# Substitutions in a minibinder against a fungal HCP-like protein

The target is an HCP-like protein from fungi, or possibly one domain of it. The site is mostly helical, with aliphatic and aromatic side chains interspersed with charged ones.

Target sequence: MWGLALRHGWGCPPDEKKAFGWLRRAAETAVEDLEAVREGEEIGAVKTELVMAIYEVGQSFFHGWGVASDKKMAVSYYLVGARLGDLESQQELGYCYANGKGCKKDLKESAKWYRAAVAQGASNVGLAWIYKEKYN

Starting binder, 65 residues: QLSLKSQKQLIRDTLLELVEIDTYYAKKNGMSEKEVQEKVDDIFPNEPELRKRGKEVVKRVFAEQ

Modelled complex:
């Protein structure tokens, strides 16, 4: 019920600016919950929604959805999400560093993020190279 | 895994990192420091510590170069 309707219109094309509105709302919710969250309450749902919105803003910059494409900005948002443990952001960073998209090509950095994603259950198909010593 | 205090700090740090990224983008697109400072007021209307730290981030980004 949460999140899915924000990313897609049901039976309609996705609103290209929804990711930015979602990030604004997720950040506002996170701010409100920081001051109100008490012992025994779930803060993990707040982090999860924020991370999903960060990833979608990264996607919007990467593809030019609702904003002119800016792959450097995309990598910046993916880095925030990846450091928070977001598997999808980690996979996107792996791709960006392997191919020099929005950053200088860097196979060591690529392998680092792919290994993080695989450690969380991402597919390792075609990724045997990320475990080679030279990419440590 | 993390304590509640540590999880709150992680979220605060994340929000401030997002302010930093947004500020670099805004500066690149010709927004003034004053305009970006006003956006920080809008984001953190009831959180004086986050607002203060966010404004410090904006000031730092605009001082670079």

The binder meets the site mainly through its first helix, which runs from target I43, past V80 and L84, to F61 and M73. All structures and binding changes described here are computed for each variant, and none is measured.

## The first helix and its charged neighbours

Trial 1 combines K8I and L10K. Binder K8 lies against target L34 and V37 and hydrogen-bonds to their backbone, while binder L10 touches target L84. When both substitutions are introduced into the starting design, predicted binding is greatly weakened. I8 still meets target L34, but its side chain cannot form hydrogen bonds, and K10 brings a positive charge close to target K47. Either change could account for the loss.

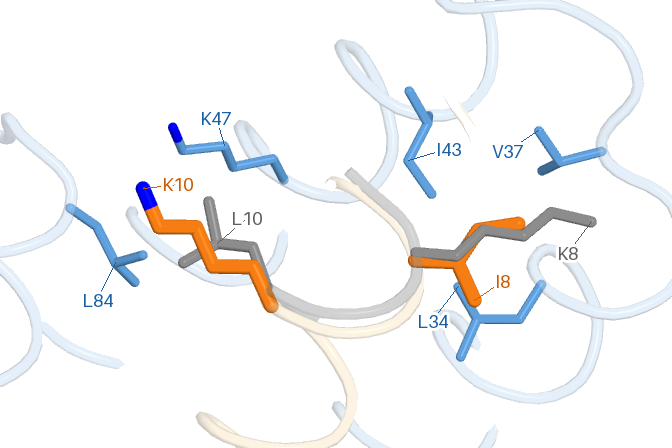
K8I and L10K near target L34, V37, K47 and L84, with old side chains in gray, new ones in orange and target residues in blue. Dashes in these pictures mark polar contacts in a single prediction; the text counts only contacts that most of the models share.

Trial 2 pairs L15E with E17W. Binder L15 rests on target A27, and binder E17 touches target V80 and forms a salt bridge with R83. If these substitutions are made, the binder is expected to bind far worse. The variant cannot be placed reliably, so its contacts are unknown. A charge on a nonpolar surface and a bulky indole are both plausible causes.

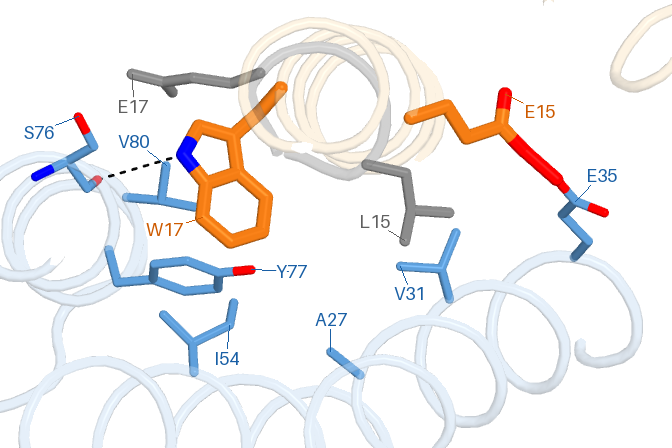
L15E and E17W, shown with target A27, V31, Y77 and V80.

Trial 3 makes E17R alone, reversing the charge that pairs with target R83. Its predicted effect on binding, judged against the starting design, is a reduction. R17 sits close to target R83, and binder T14 loses contact with target L84. Repulsion between the arginines is the likely reason.

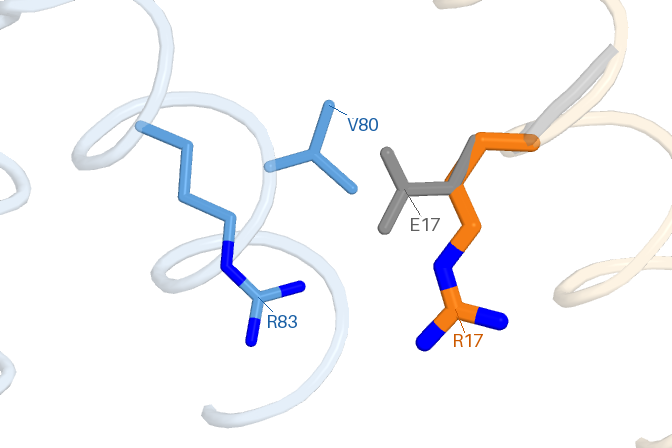
E17R beside target V80 and R83.

## Packing along the first helix

Trial 4 combines I21V and Y25F. Binder I21 sits against target M73, S76 and Y77, and binder Y25 against target F61 and M73. With the pair introduced, modelled binding is weakened. Both new residues keep those partners and F25 adds target A19, although the distant binder L4 leaves target I43. The missing methyl group or hydroxyl may matter, but the contacts do not settle the cause.

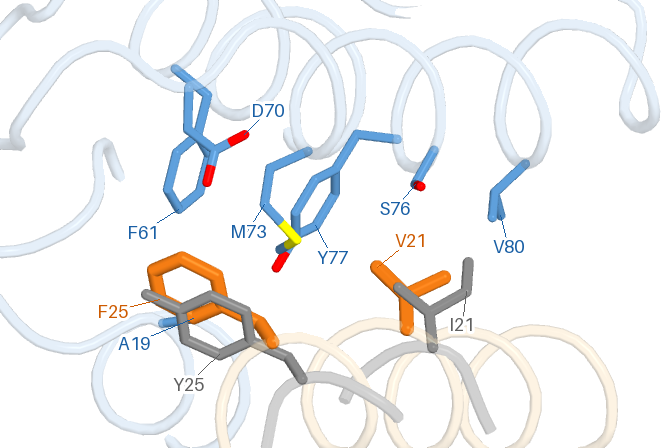
I21V and Y25F among target A19, F61, M73, S76 and Y77.

Trial 5 makes L4V and T14F, at binder positions that touch target I43 and L84, respectively. With these substitutions, the binder is predicted to bind worse. V4 only grazes the target around V37 to I43. F14 reaches target V80, R83 and L84, while binder L10 loses its contact with L84. The valine may be too short, or the ring may displace its neighbour.

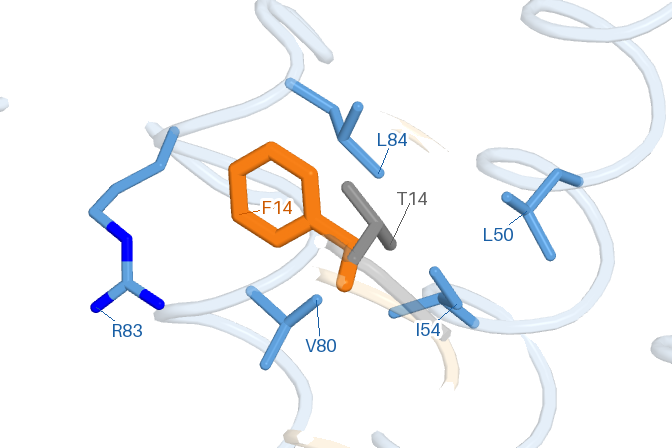
T14F with target L50, I54, V80, R83 and L84.

Trial 6 pairs R12L with L15P. Binder R12 lies along target L34, and binder L15 meets target A27. The computed effect on binding is about neutral, and the starting design is kept. L12 touches target A30, while P15 makes only glancing contact with target L23. Nearby, binder T14 trades target L84 for L50, and binder L10 and I11 lose target L84 and L34, respectively. Proline usually strains a helix, so the tolerance is surprising, and may reflect a shift in how the binder sits.

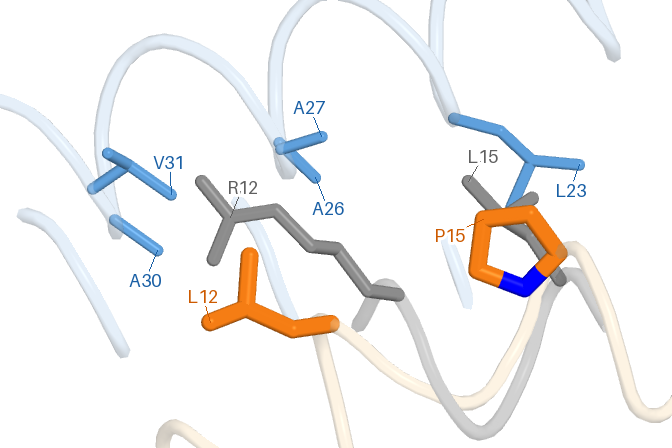
R12L and L15P near target L23, A27 and A30, with the old binder superimposed on the new pose.

Trial 7 makes Y25L, replacing the ring that lies against target F61 and M73. When it is introduced, predicted binding is weakened. L25 keeps both partners and adds target E16, which also gains a hydrogen bond from binder N29, but binder L4 again leaves target I43. Both variants at position 25 lack the hydroxyl, which suggests a role for tyrosine itself, although only this trial isolates the position.

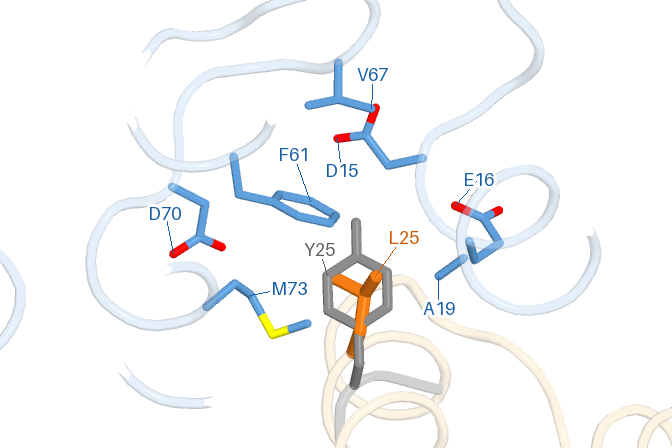
Y25L with target D15, E16, F61 and M73.

## The edges of the interface

Trial 8 makes L10E, at the binder leucine that touches target L84. With this substitution, the binder is expected to bind better. E10 retains the L84 contact and forms a salt bridge with target K47. Glutamate probably suits the position because its methylene groups can rest on the leucine while its carboxylate meets the lysine. This also fits trial 1, where the opposite charge was part of a much poorer variant. L10E is carried forward in the best design so far.

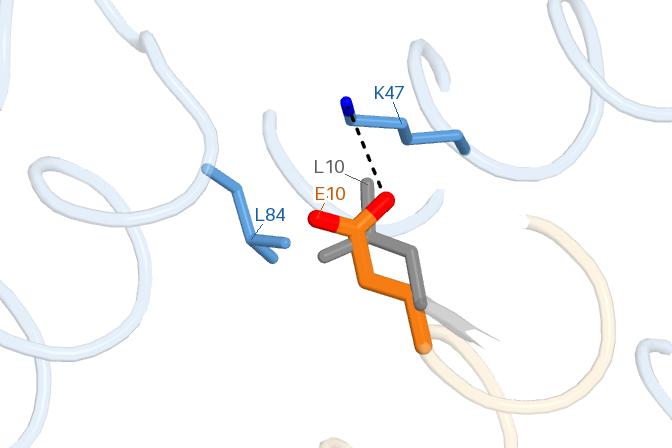
L10E beside target K47 and L84.

Trial 9 combines Q7L and K39A. Binder Q7 touches target I43, and K39, in the binder's second helix, touches target F20. The predicted effect on binding, judged against the best design so far, is neutral, and neither is kept. L7 and A39 hold the same partners, suggesting that these contacts do not depend on the original polar groups.

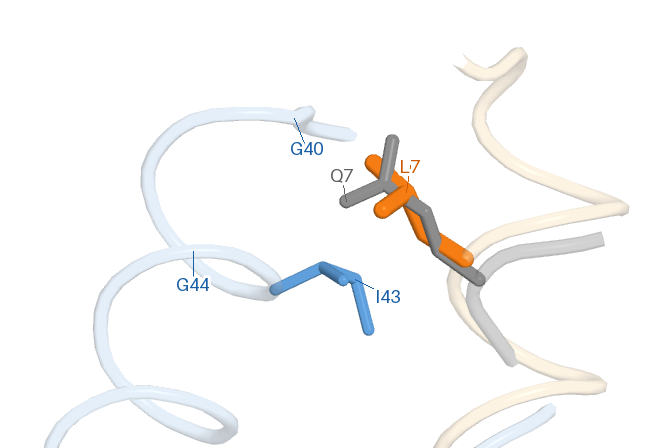
Q7L near target G40, I43 and G44.

Trial 10 makes E47Q in a binder loop, where the glutamate rests on target V31. When it is introduced into the best design so far, modelled binding is essentially unchanged, and the variant is set aside. Q47 touches V31 as before, so this contact appears not to need a charge.

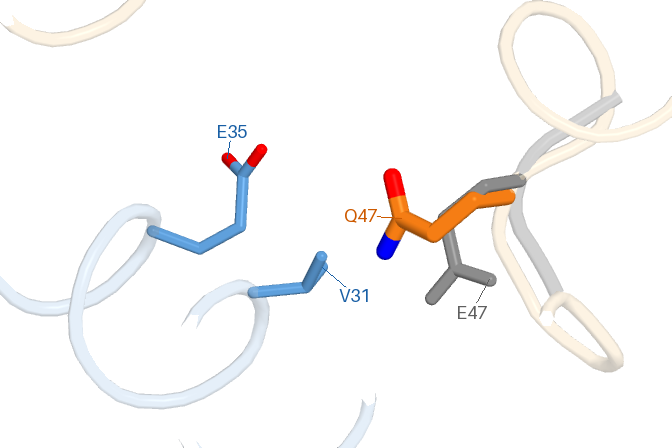
E47Q near target V31 and E35.

Trial 11 makes P45L, at a binder loop residue with no consistent target contact. If it is made, the binder is predicted to bind about equally well, so proline stays. L45 also finds no stable partner, which probably explains the result. Binder L18 loses target W22 and binder I43 loses target F20, at no evident cost.

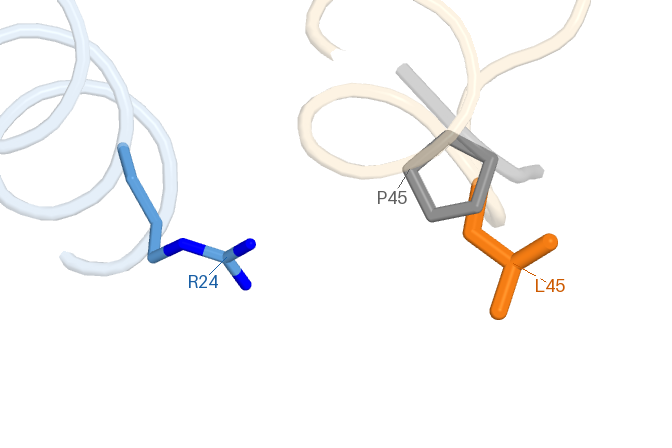
P45L, shown with target R24.

Trial 12 pairs K39H with E47D, at binder positions touching target F20 and V31, respectively. The computed effect on binding is neutral, and the pair is not retained. H39 has no lasting contact, and D47 lies near the like charge of target E35. Binder F44 gains target V31, while binder L18 loses target W22 and binder I43 loses target F20 and L23. The contacts do not explain why these mostly unfavourable changes cost so little.

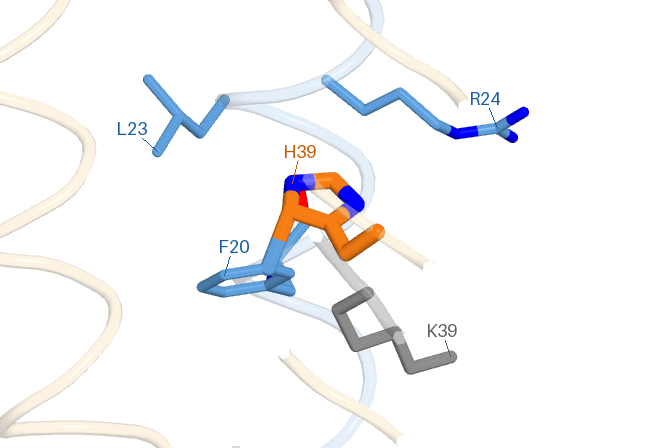
K39H with target F20, L23 and R24.

Trial 13 makes E17A, removing the side chain that touches target V80 and pairs with R83. Once it is introduced, predicted binding is left essentially unchanged, and the glutamate is kept. A17 merely brushes V80. The salt bridge therefore seems dispensable, at least with E10 present, and the loss with E17R more likely comes from adding a large positive side chain than from removing a negative one.

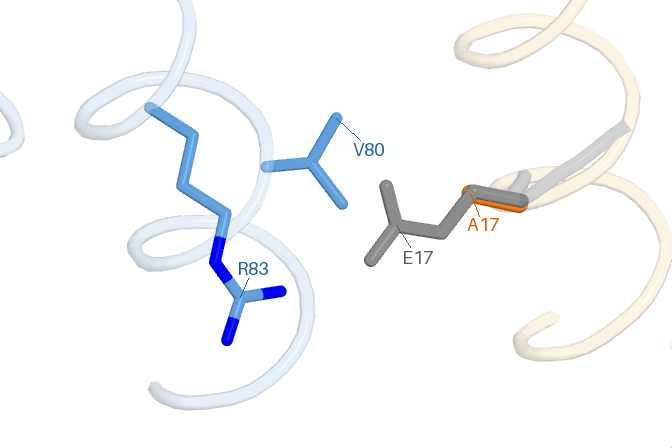
E17A beside target V80 and R83.

## The surfaces around target F20 and I43

Trial 14 combines D22N and E47Q. Binder D22 touches target F20 and hydrogen-bonds to Y77, while binder E47 rests on target V31. If both are made, the binder is expected to bind better, and the pair joins L10E in the best design so far. N22 keeps the aspartate's contacts, and also touches target A19 and hydrogen-bonds to its backbone. Q47 stays on V31. Elsewhere, binder K8 gains a hydrogen bond to the target V37 backbone, binder R12 gains target L34, and binder L18 loses target W22.

Because E47Q alone is neutral in trial 10, D22N is the probable source of the gain. The amide of asparagine can donate a hydrogen bond to a backbone carbonyl, which a charged aspartate cannot, and it should be easier to bury beside aromatic rings.

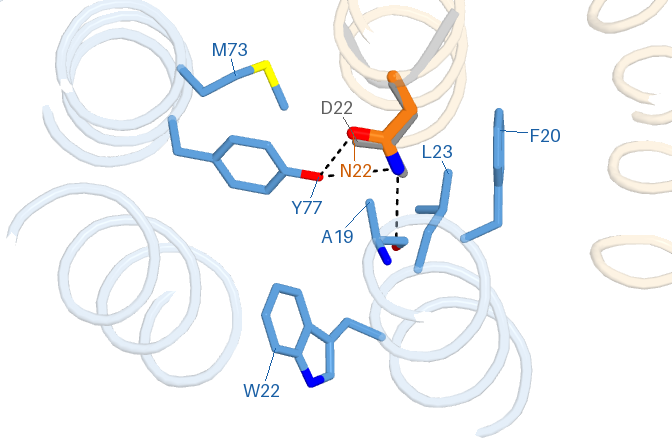
D22N among target A19, F20, L23 and Y77.

Trial 15 pairs Q7F with F44S. Binder Q7 touches target I43, and F44, in the binder loop, now only skims target A27. The predicted effect on binding, judged against the best design so far, is a large reduction. F7 spreads across target L34, I43, V46 and K47, and S44 has no regular partner. Binder K8 loses its hydrogen bonds to the target backbone, and binder I11 loses target L34. New contacts from binder L18, M31 and D42 to target W22, K17 and R24, respectively, do not compensate. The ring at position 7 may crowd out its neighbours, although removing F44 could also disturb the binder's own packing.

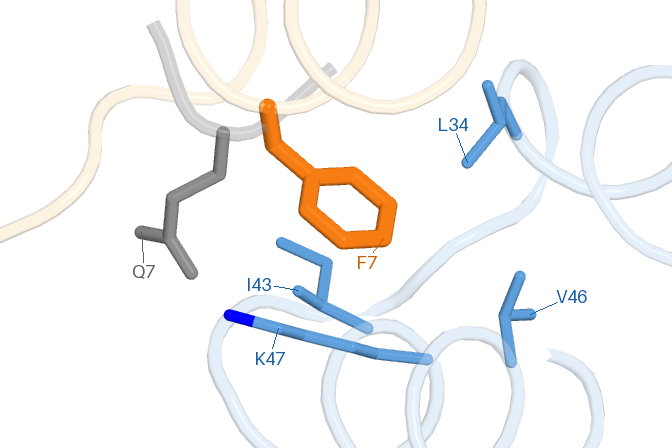
Q7F with target L34, I43, V46 and K47.

Trial 16 combines I11F and D42K. Binder I11 fits among target L34, I43 and V46, while binder D42 scarcely reaches target R24. When the pair is introduced, modelled binding is greatly weakened. F11 keeps target L34 and V46 and exchanges I43 for A30 and L50. Binder L4, R12 and T14 lose target I43, L34 and L50, respectively. K42 remains marginal, so an oversized ring at position 11 is the likelier cause, though the charge reversal is not tested separately.

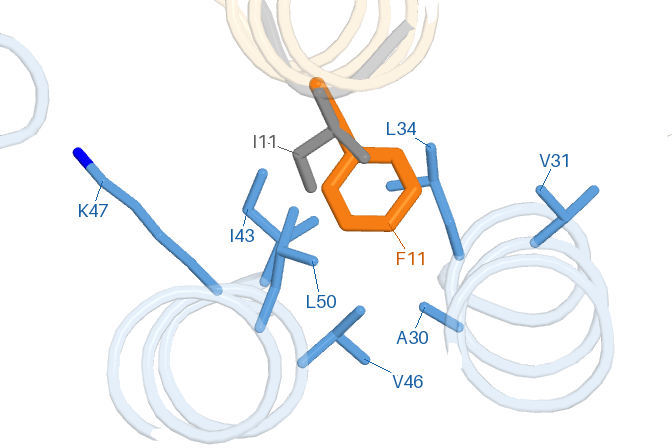
I11F among target A30, L34, I43, V46 and L50.

## The interface as a whole

The best design overall comes from trial 14 and carries L10E, D22N and E47Q. It is predicted to bind far better than the starting design, and its interface is modelled with confidence.

Final sequence: QLSLKSQKQEIRDTLLELVEINTYYAKKNGMSEKEVQEKVDDIFPNQPELRKRGKEVVKRVFAEQ

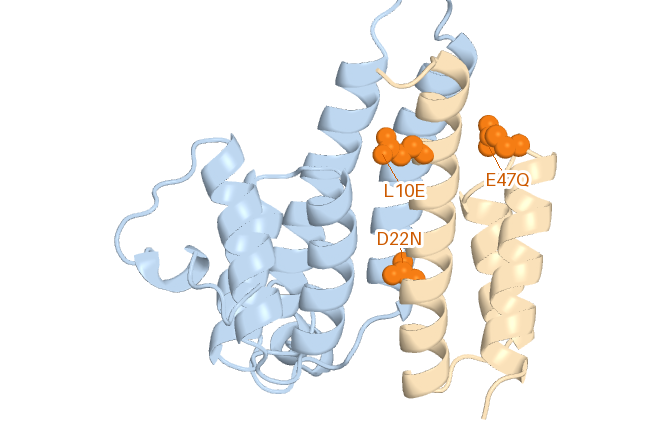
The final complex, with the target in pale blue, the binder in pale orange and the side chains from L10E, D22N and E47Q as orange spheres.

The predictions favor a long binder helix with a largely aliphatic face. Binder L4 and I11 cover the region around target I43, binder L15 meets target A27, and binder L18 and I21 flank target Y77. In the second helix, binder V36, K39 and I43 gather around target F20. Several of these positions are never varied, so their roles rest on the modelled structure alone.

Among polar residues, the predictions favor glutamate at binder position 10, opposite target K47, and a neutral amide at 22, by target A19 and Y77. They also favor tyrosine at 25, which hydrogen-bonds to the target D15 backbone in the final model, and probably lysine at 8 for the backbone of target L34 and V37. Binder positions 39, 45 and 47 tolerate the substitutions tried, and 17 accepts alanine. The predictions argue against arginine at 17 and leucine at 25. Less certainly, since the evidence comes from paired substitutions, they also argue against a positive charge at 10, a negative charge at 15, and large aromatic rings at 7, 11, 14 and 17.